# Reshaping a minibinder against a recombinase zinc beta ribbon protein

A loop glutamate stands out at this binding site, carrying a negative charge among largely nonpolar neighbours. It belongs to the target, a recombinase zinc beta ribbon domain-containing protein from Lachnospiraceae, which a 72-residue minibinder meets with two helices. All structures and binding effects here are model predictions, so experiments might show something different.

Target sequence: MTDGLMFPKTMGMKKKKRQKHPKPIVATEPGICYLCARDEGNYTYQCTECHHVVFGGGGRKRSEGAGIKVYLCRRHHKEGKDAVHNCRATRERLCAYLQEAYEQDHTREEWMNIAYKNYL

Starting binder sequence: NPEQEEEDLRDYELYMRAFNMKAIARKIAFGAERDPGIDPREARRLARLYHDLTDILDDMMAEALDRYKRRQ

Structure prediction before any mutation:
């Protein structure tokens, strides 16, 4: 029998999507924290949440529409000293990463219309 | 049942090929994000290709697993 077969799980496999959202403009996926991966070289699967990178009123909607979003672990999202909600340096570094990616296909002026600030 | 076992192994093989291809694509695209020697335009293109590829691979994996489960 083949009942001993083990199918490794992935965090994204269950999404048979009927809704269309813009894809993130950077390499990021559920289960891998963008900042762990980029800043620390750590690709360990963890619990993650989608974070819309531009802060401020209306920033979430503008971030979503432009794909300026990443998945973050608890430590980098809300609960650690280096979390984007707790650390200005982390927020600004993440915004700079997304601005750099965004401006490969868009102008500085277009970025300013989304984020209202230049992080580069 | 040898015929069922062959179908089970075929679906497992398809699943594992897609799973492994996704892992390789992830390593390439995520690695480009942190490599200062990579042209940022190429890193951006790799991120887009990664998202498109993983959509297809996730569908293949889900279908292969679903067929396997239904035969059990």
């Amino acid at each position: 029998m083949t009942d001993g077969l083990m199918f490794p799980k992935t965090m994204g496999m269950k999404k048979k999507k009927r809704q269309k959202h813009p894809k993130p403009i950077v390499a990021t996926e559920p289960g891998i924290c963008y900042l762990c991966a980029r800043d620390e070289g750590n690709y360990t699967y963890q619990c993650t949440e989608c974070h819309h990178v531009v802060f401020g009123g209306g920033g979430r909607k503008r971030s979503e529409g432009a794909g300026i979003k990443v998945y973050l672990c608890r430590r980098h999202h809300k609960e650690g000293k280096d979390a984007v909600h707790n650390c200005r340096a982390t927020r600004e570094r993440l915004c700079a990463y997304l601005q750099e990616a965004y401006e490969q296909d868009h102008t500085r002026e277009e970025w300013m219309n989304i984020a209202y600030k230049n992080y580069l | 049942n040898p015929e069922q076992e062959e179908e089970d192994l075929r679906d497992y093989e398809l699943y594992m090929r897609a799973f492994n291809m996704k892992a390789i694509a992830r390593k390439i695209a995520f690695g480009a994000e942190r490599d200062p020697g990579i042209d940022p335009r190429e890193a951006r293109r790799l991120a887009r290709l990664y998202h498109d590829l993983t959509d297809i691979l996730d569908d293949m994996m889900a279908e292969a697993l679903d067929r396997y489960k239904r035969r059990q």

Each mutant is built on, and compared with, the best design so far, called the template. Substitutions are always in the binder, and target residues are labelled as such.

## 1. Methionine in place of Arg34, tyrosine in place of Ala47

The bottom line on this pair is far poorer predicted binding. In the template, Arg34 hydrogen-bonds to the backbone of target Ala37 and Arg38, while Ala47 sits against target Val26 and Ala27. The mutant cannot be placed reliably. Methionine's side chain cannot donate those bonds and tyrosine may be too bulky, so either could be responsible.

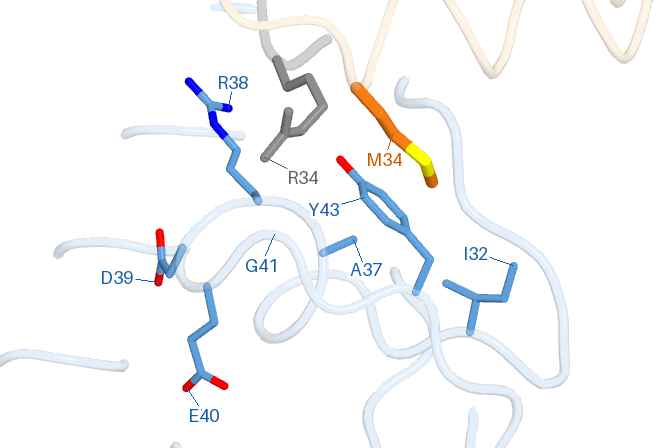
Methionine in place of Arg34 near target Ala37, Arg38 and Gly41, with the old side chain gray, the new one orange and target residues blue. These views use one predicted model apiece and draw its polar contacts as dashes; some don't hold up in repeat predictions, and the text doesn't count them.

## 2. Threonine in place of Lys22

This substitution is predicted to leave the binder much less able to bind the target. Lys22, on the first helix, hydrogen-bonds to target Thr10. No dependable arrangement emerges for the mutant, but threonine is plausibly too short to reach, and it removes a positive charge near the site's loop glutamate, target Glu29.

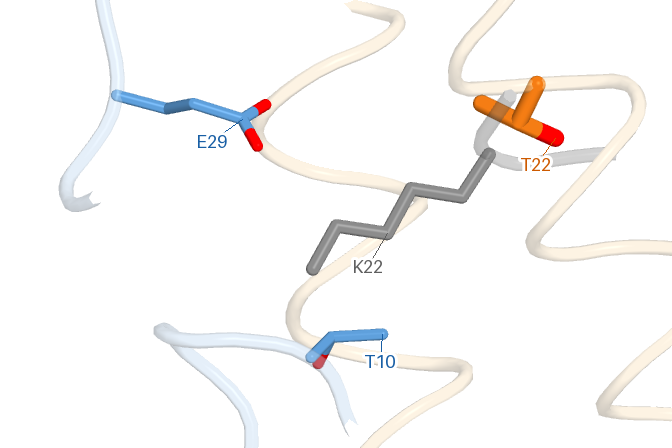
Threonine in place of Lys22, overlaid on the template's pose, with target Thr10 and Glu29.

## 3. Arginine in place of both Phe19 and Phe30

In this mutant, modelled recognition of the target is far poorer than in the template. Phe19 rests on target Pro8, and Phe30 nestles among target Ala27, Thr28, Glu29, Ile32 and Tyr43. The mutant's binding mode is uncertain. Charged groups probably suit these packing roles badly, though the two effects cannot be separated.

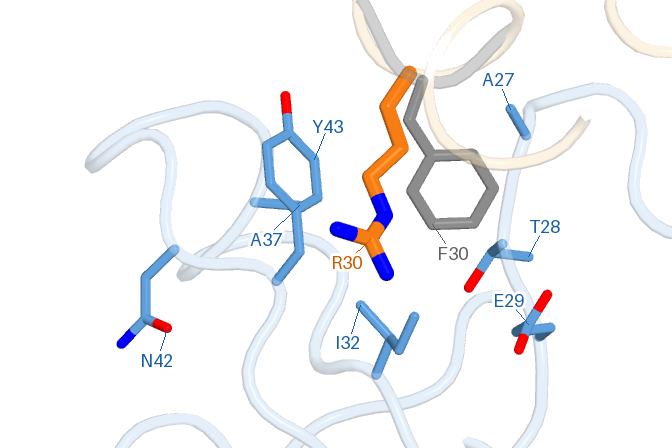
Arginine in place of Phe30, overlaid on the template's pose, with target Ala27, Glu29, Ile32 and Tyr43.

## 4. Isoleucine in place of Tyr12, arginine in place of Lys22

Once these substitutions are made, the binder is expected to grip the target more tightly. Arg22 stays against target Thr10 and adds a salt bridge to target Glu29. Ile12 lies against target Met6 and Phe7, giving up tyrosine's contact with target Leu5 and its hydrogen bond to the Met6 backbone. Binder Glu5 and Asp8 also release target Thr2. The salt bridge is an attractive explanation, but it is not tested alone. This mutant becomes the template.

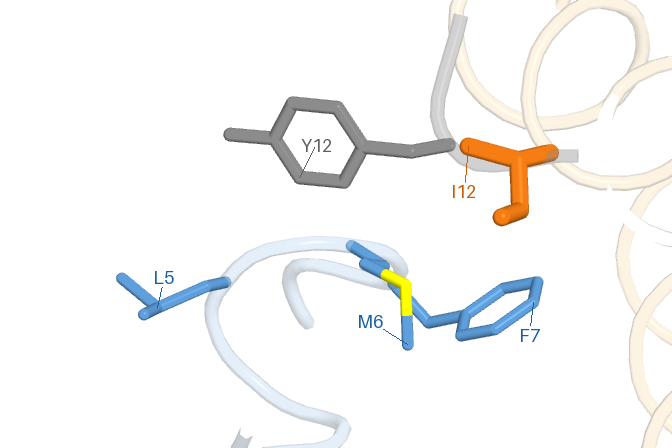
Isoleucine in place of Tyr12, with target Leu5, Met6 and Phe7.

## 5. Leucine in place of Ile12

In terms of predicted binding, leucine is a step backward. It keeps target Phe7 but trades target Met6 for Leu5, which binder Tyr68 now touches too. Since these isomers are similarly hydrophobic, the position of the branch probably matters. Ile12 stays.

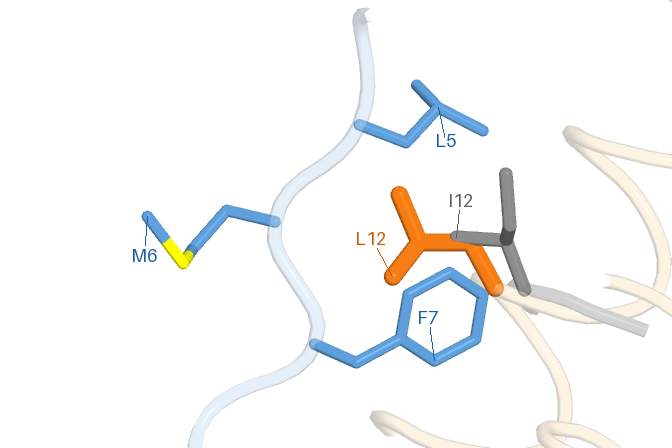
Leucine in place of Ile12, with target Leu5, Met6 and Phe7.

## 6. Tyrosine in place of Arg34, phenylalanine in place of Ala47

The computed verdict on this pair is far poorer binding. No trustworthy complex shows what replaces Arg34's backbone bonds or Ala47's fit against target Val26 and Ala27. As in mutant 1, losing arginine coincides with enlarging alanine, so lost bonds, crowding or both may be at work.

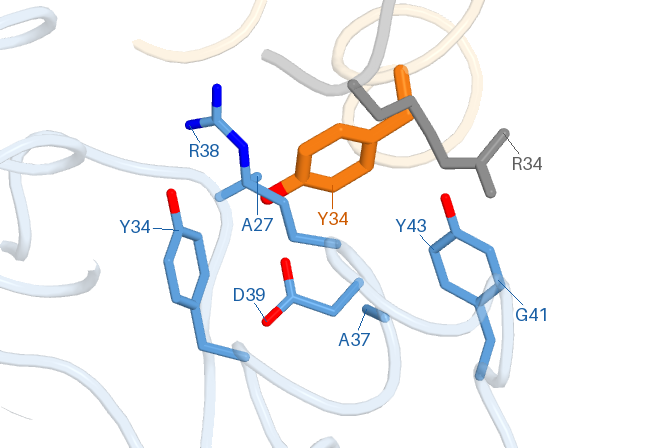
Tyrosine in place of Arg34, with target Ala37, Arg38, Asp39 and Gly41.

## 7. Phenylalanine in place of Asp55, tyrosine in place of Leu65

These second-helix substitutions are predicted to leave the binder much less able to bind. Asp55 forms salt bridges with target Arg18 and Lys23, whereas phenylalanine only grazes target Gln19 and Lys23. Tyr65 meets target Phe7 as leucine does. Lost charge pairing seems the likelier cause, even though binder Asp52 picks up a bridge to target Lys23.

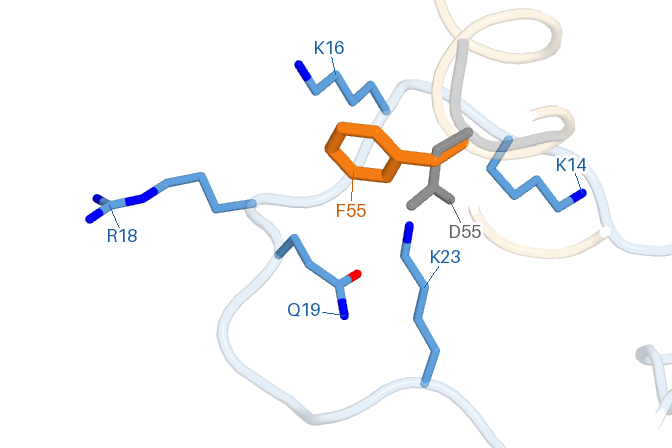
Phenylalanine in place of Asp55, with target Arg18, Gln19 and Lys23.

## 8. Leucine in place of Phe30, methionine in place of Glu33

Here, modelled recognition is about equal to the template's. Leu30 retains target Ala27, Ile32 and Tyr43, bonding to the last through its own backbone, but loses target Thr28 and Glu29. Met33 leans on target Tyr34 and Arg38 without glutamate's hydrogen bonds or salt bridge. Nonpolar packing may offset the losses. Neither substitution is kept.

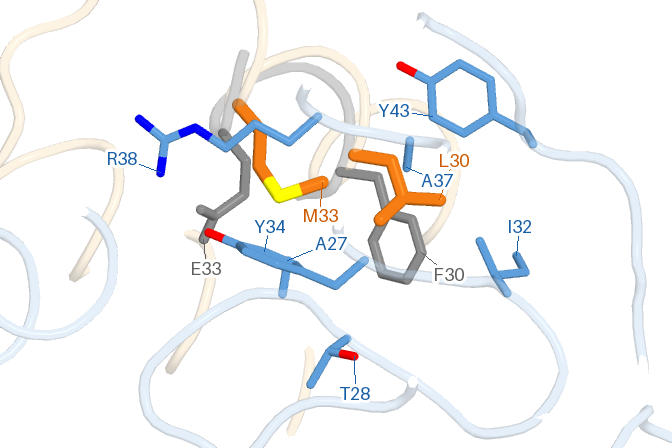
Leucine in place of Phe30 and methionine in place of Glu33, with target Ala27, Ile32, Tyr34, Arg38 and Tyr43.

## 9. Glutamate in place of Arg41, methionine in place of Ala47

With this pair made, the binder is expected to grip far more loosely. In the template, Arg41 only brushes target Gln104, while Ala47 sits against target Val26 and Ala27. The mutant has no reliable placement. Enlarging Ala47 again accompanies a large loss, suggesting limited room, although a new negative charge near the target's acidic helix could also hurt.

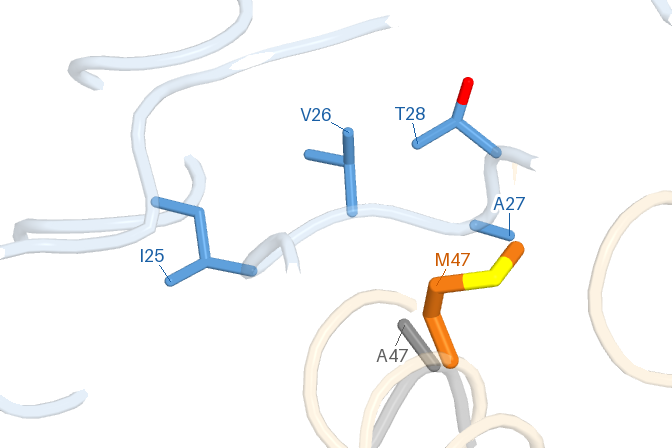
Methionine in place of Ala47, overlaid on the template's pose, with target Ile25, Val26, Ala27 and Thr28.

## 10. Alanine in place of Pro40, glutamine in place of Glu42

For predicted binding, this pair is an improvement over the template. Ala40 touches target Glu100 and Gln104 just as proline does, and position 42 makes no lasting contact before or after. Elsewhere, binder Phe30 trades target Glu29 for Ala37, and binder Glu33 loses its hydrogen bond to target Tyr34 and salt bridge to target Arg38. The contacts do not explain the gain. Both substitutions join the template.

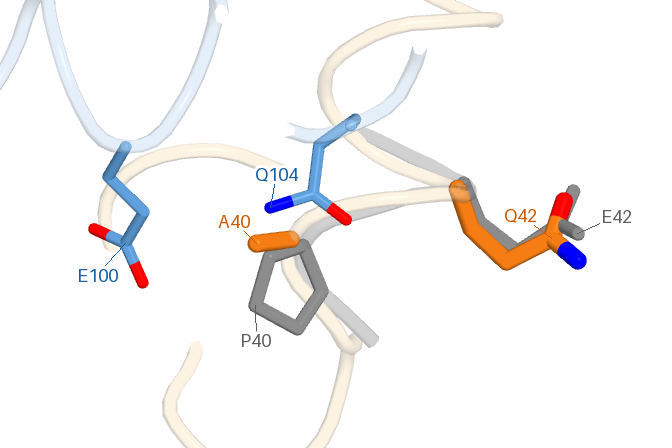
Alanine in place of Pro40 and glutamine in place of Glu42, with target Glu100 and Gln104.

## 11. Glutamine in place of Glu33

The bottom line on glutamine is improved predicted binding. Like glutamate, it hydrogen-bonds to the backbone of target Ala27, and its own backbone bonds to target Arg38, though packing against target Val26 and Arg38 fades. Binder Phe30 returns from target Ala37 to Glu29, and binder Tyr50 gains target Ala27. With the salt bridge already gone, a neutral amide may be easier to bury beside the target backbone. Gln33 is carried forward.

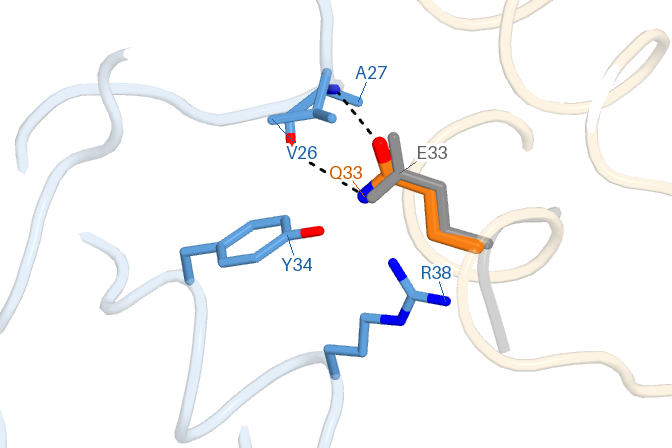
Glutamine in place of Glu33, with target Val26, Ala27, Tyr34 and Arg38.

## 12. Tyrosine in place of Ile12, histidine in place of Tyr50

This mutant is predicted to be less able to bind the target. Tyr12 keeps target Phe7 and regains target Leu5 and the Met6 backbone bond, while binder Glu5 and Asp8 return to target Thr2. His50 preserves the hydrogen bond to target Glu29 but loses target Ala27. Either substitution may be costly, and added contacts evidently do not guarantee a better design.

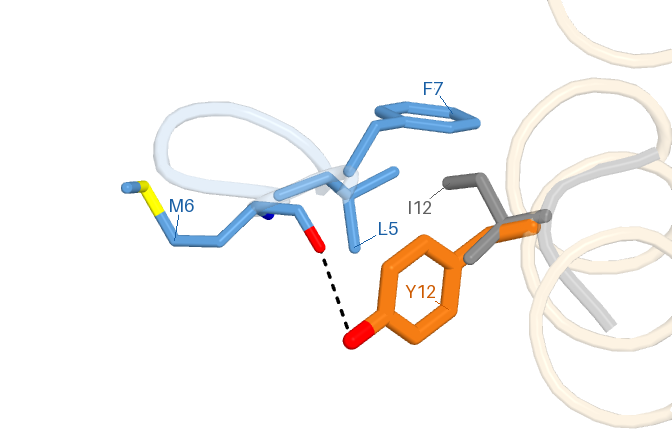
Tyrosine in place of Ile12, with target Leu5, Met6 and Phe7.

## 13. Glutamate in place of Arg44

In this mutant, computed recognition is poorer than in the template. Arg44 hydrogen-bonds to the backbone of target Ile25 and forms a salt bridge with target Asp105. Glutamate still touches target Ala101 and Gln104, but loses both polar links and brings a like charge close to that aspartate. This patch appears to prefer a positive partner.

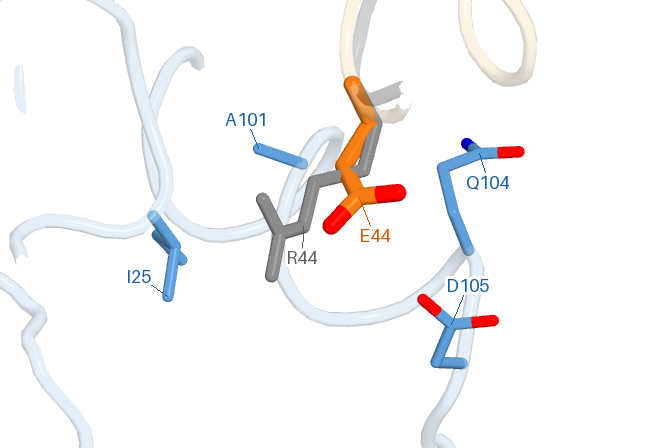
Glutamate in place of Arg44, with target Ile25, Ala101, Gln104 and Asp105.

## 14. Asparagine in place of Asp58

Once asparagine is in, the binder is expected to grip about as tightly as the template does. Asp58 only skims target Thr10, Met13 and Arg18, and Asn58 has no persistent partner, so the charge seems dispensable. Binder Tyr15 loses its hydrogen bond and Phe19 its packing, without evident cost. The template is unchanged.

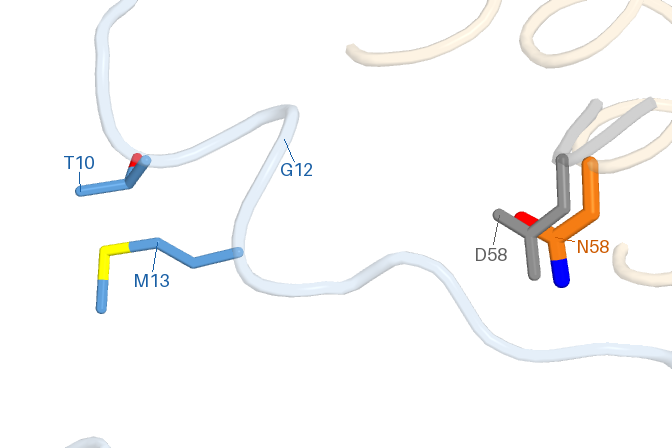
Asparagine in place of Asp58, with target Thr10, Gly12 and Met13.

## 15. Tryptophan in place of Tyr15, tyrosine in place of Met16

In terms of modelled binding, this pair is neither a gain nor a loss. Trp15 keeps target Phe7 and Pro8 and adds Met11, but drops the bond to the Pro8 backbone. Tyr16 stays on target Pro8 and bonds to the backbone of target Met6. Binder Leu65 gains target Met11, while binder Phe19 disengages. These exchanges may cancel, and the template stands.

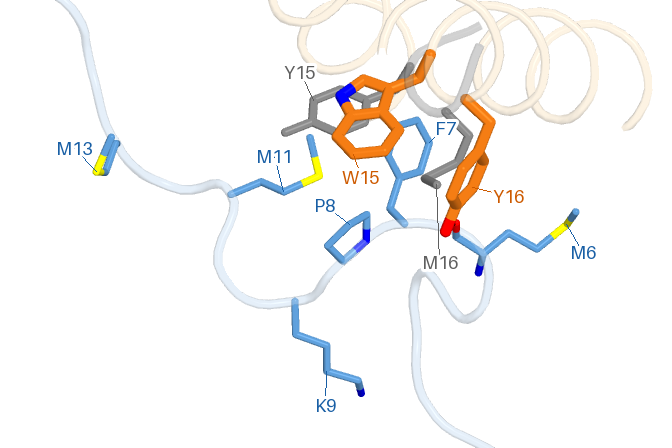
Tryptophan in place of Tyr15 and tyrosine in place of Met16, with target Met6, Phe7, Pro8 and Met11.

## 16. Glutamate in place of Gln33, isoleucine in place of Arg34

The predicted result of this pair is far poorer binding. Glu33 recovers its hydrogen bond to target Tyr34 and salt bridge to target Arg38. Ile34 still touches that arginine, but forfeits the backbone bonds to target Arg38 and Asp39. Binder Arg26 also loses its bridge to target Glu29, and binder Arg44 its bond to target Ile25. Undoing mutant 11 probably explains part of the drop, and removing Arg34 the rest.

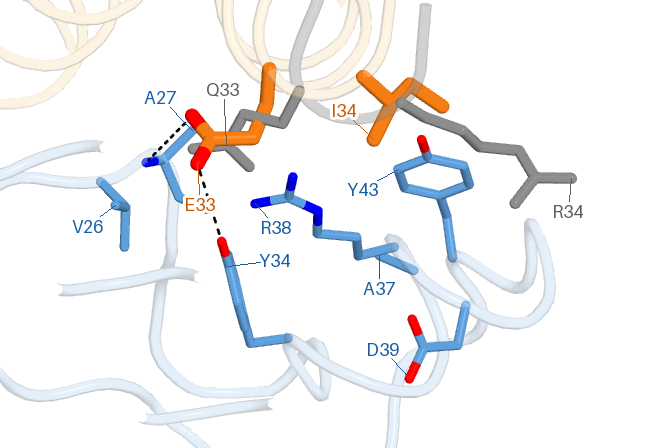
Glutamate in place of Gln33 and isoleucine in place of Arg34, with target Ala27, Tyr34, Arg38 and Asp39.

## 17. Histidine in place of Arg41, glutamate in place of Asp55

These substitutions are predicted to leave the binder about as able to bind as before. Histidine, like arginine, makes only glancing contact with target Gln104. Glu55 lacks aspartate's salt bridge to target Lys23 but remains nearby. Set beside mutant 7, this hints that negative charge matters more here than one particular bridge. Neither substitution is adopted.

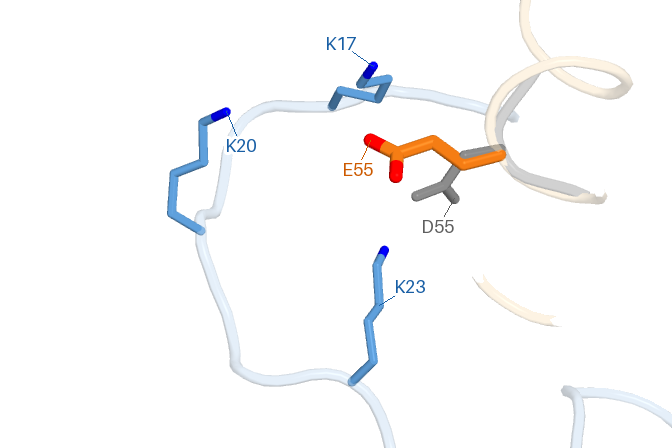
Glutamate in place of Asp55, with target Lys17, Lys20 and Lys23.

## What this target wants from a binder

The best design overall is mutant 11, with far better predicted binding than the start. It carries Ile12, Arg22, Gln33, Ala40 and Gln42.

Final binder sequence: NPEQEEEDLRDIELYMRAFNMRAIARKIAFGAQRDPGIDARQARRLARLYHDLTDILDDMMAEALDRYKRRQ

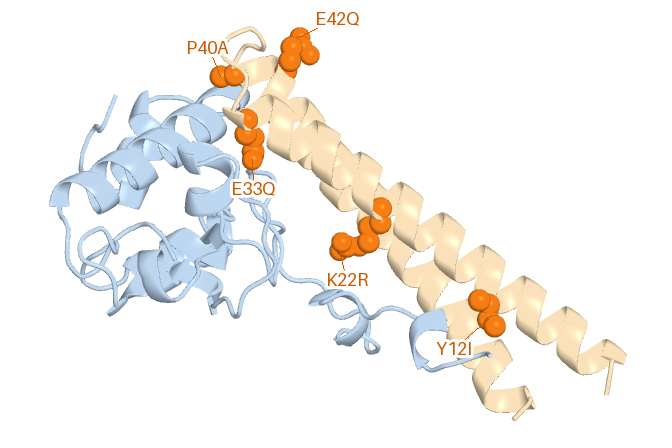
The whole final complex, with the target pale blue, the binder pale orange and side chains that differ from the start as orange spheres.

The predictions favor surrounding target Glu29 with positive charges and hydrogen-bond donors, here binder Arg22, Arg26 and Tyr50. Nearby, they favor a hydrophobic side chain at binder position 30, with glutamine at 33 and arginine at 34 to engage the target backbone. Target Phe7 and Pro8 are best met by nonpolar or aromatic groups at binder positions 12, 15, 16, 19, 65 and 68, with isoleucine preferred over leucine at 12 and some latitude at 15 and 16.

On the second helix, the predictions favor a small residue at 47, a positive one at 44 facing target Asp105, and an acidic one at 55 facing target Lys23. Binder His51 bonds to the target backbone but is never varied, and Ala40 and Gln42 are supported only as a pair.

The clearest things to avoid are threonine at 22 and a negative charge at 44. Paired substitutions also argue, less directly, against bulk at 47, arginines at 19 and 30, loss of Arg34, and phenylalanine at 55.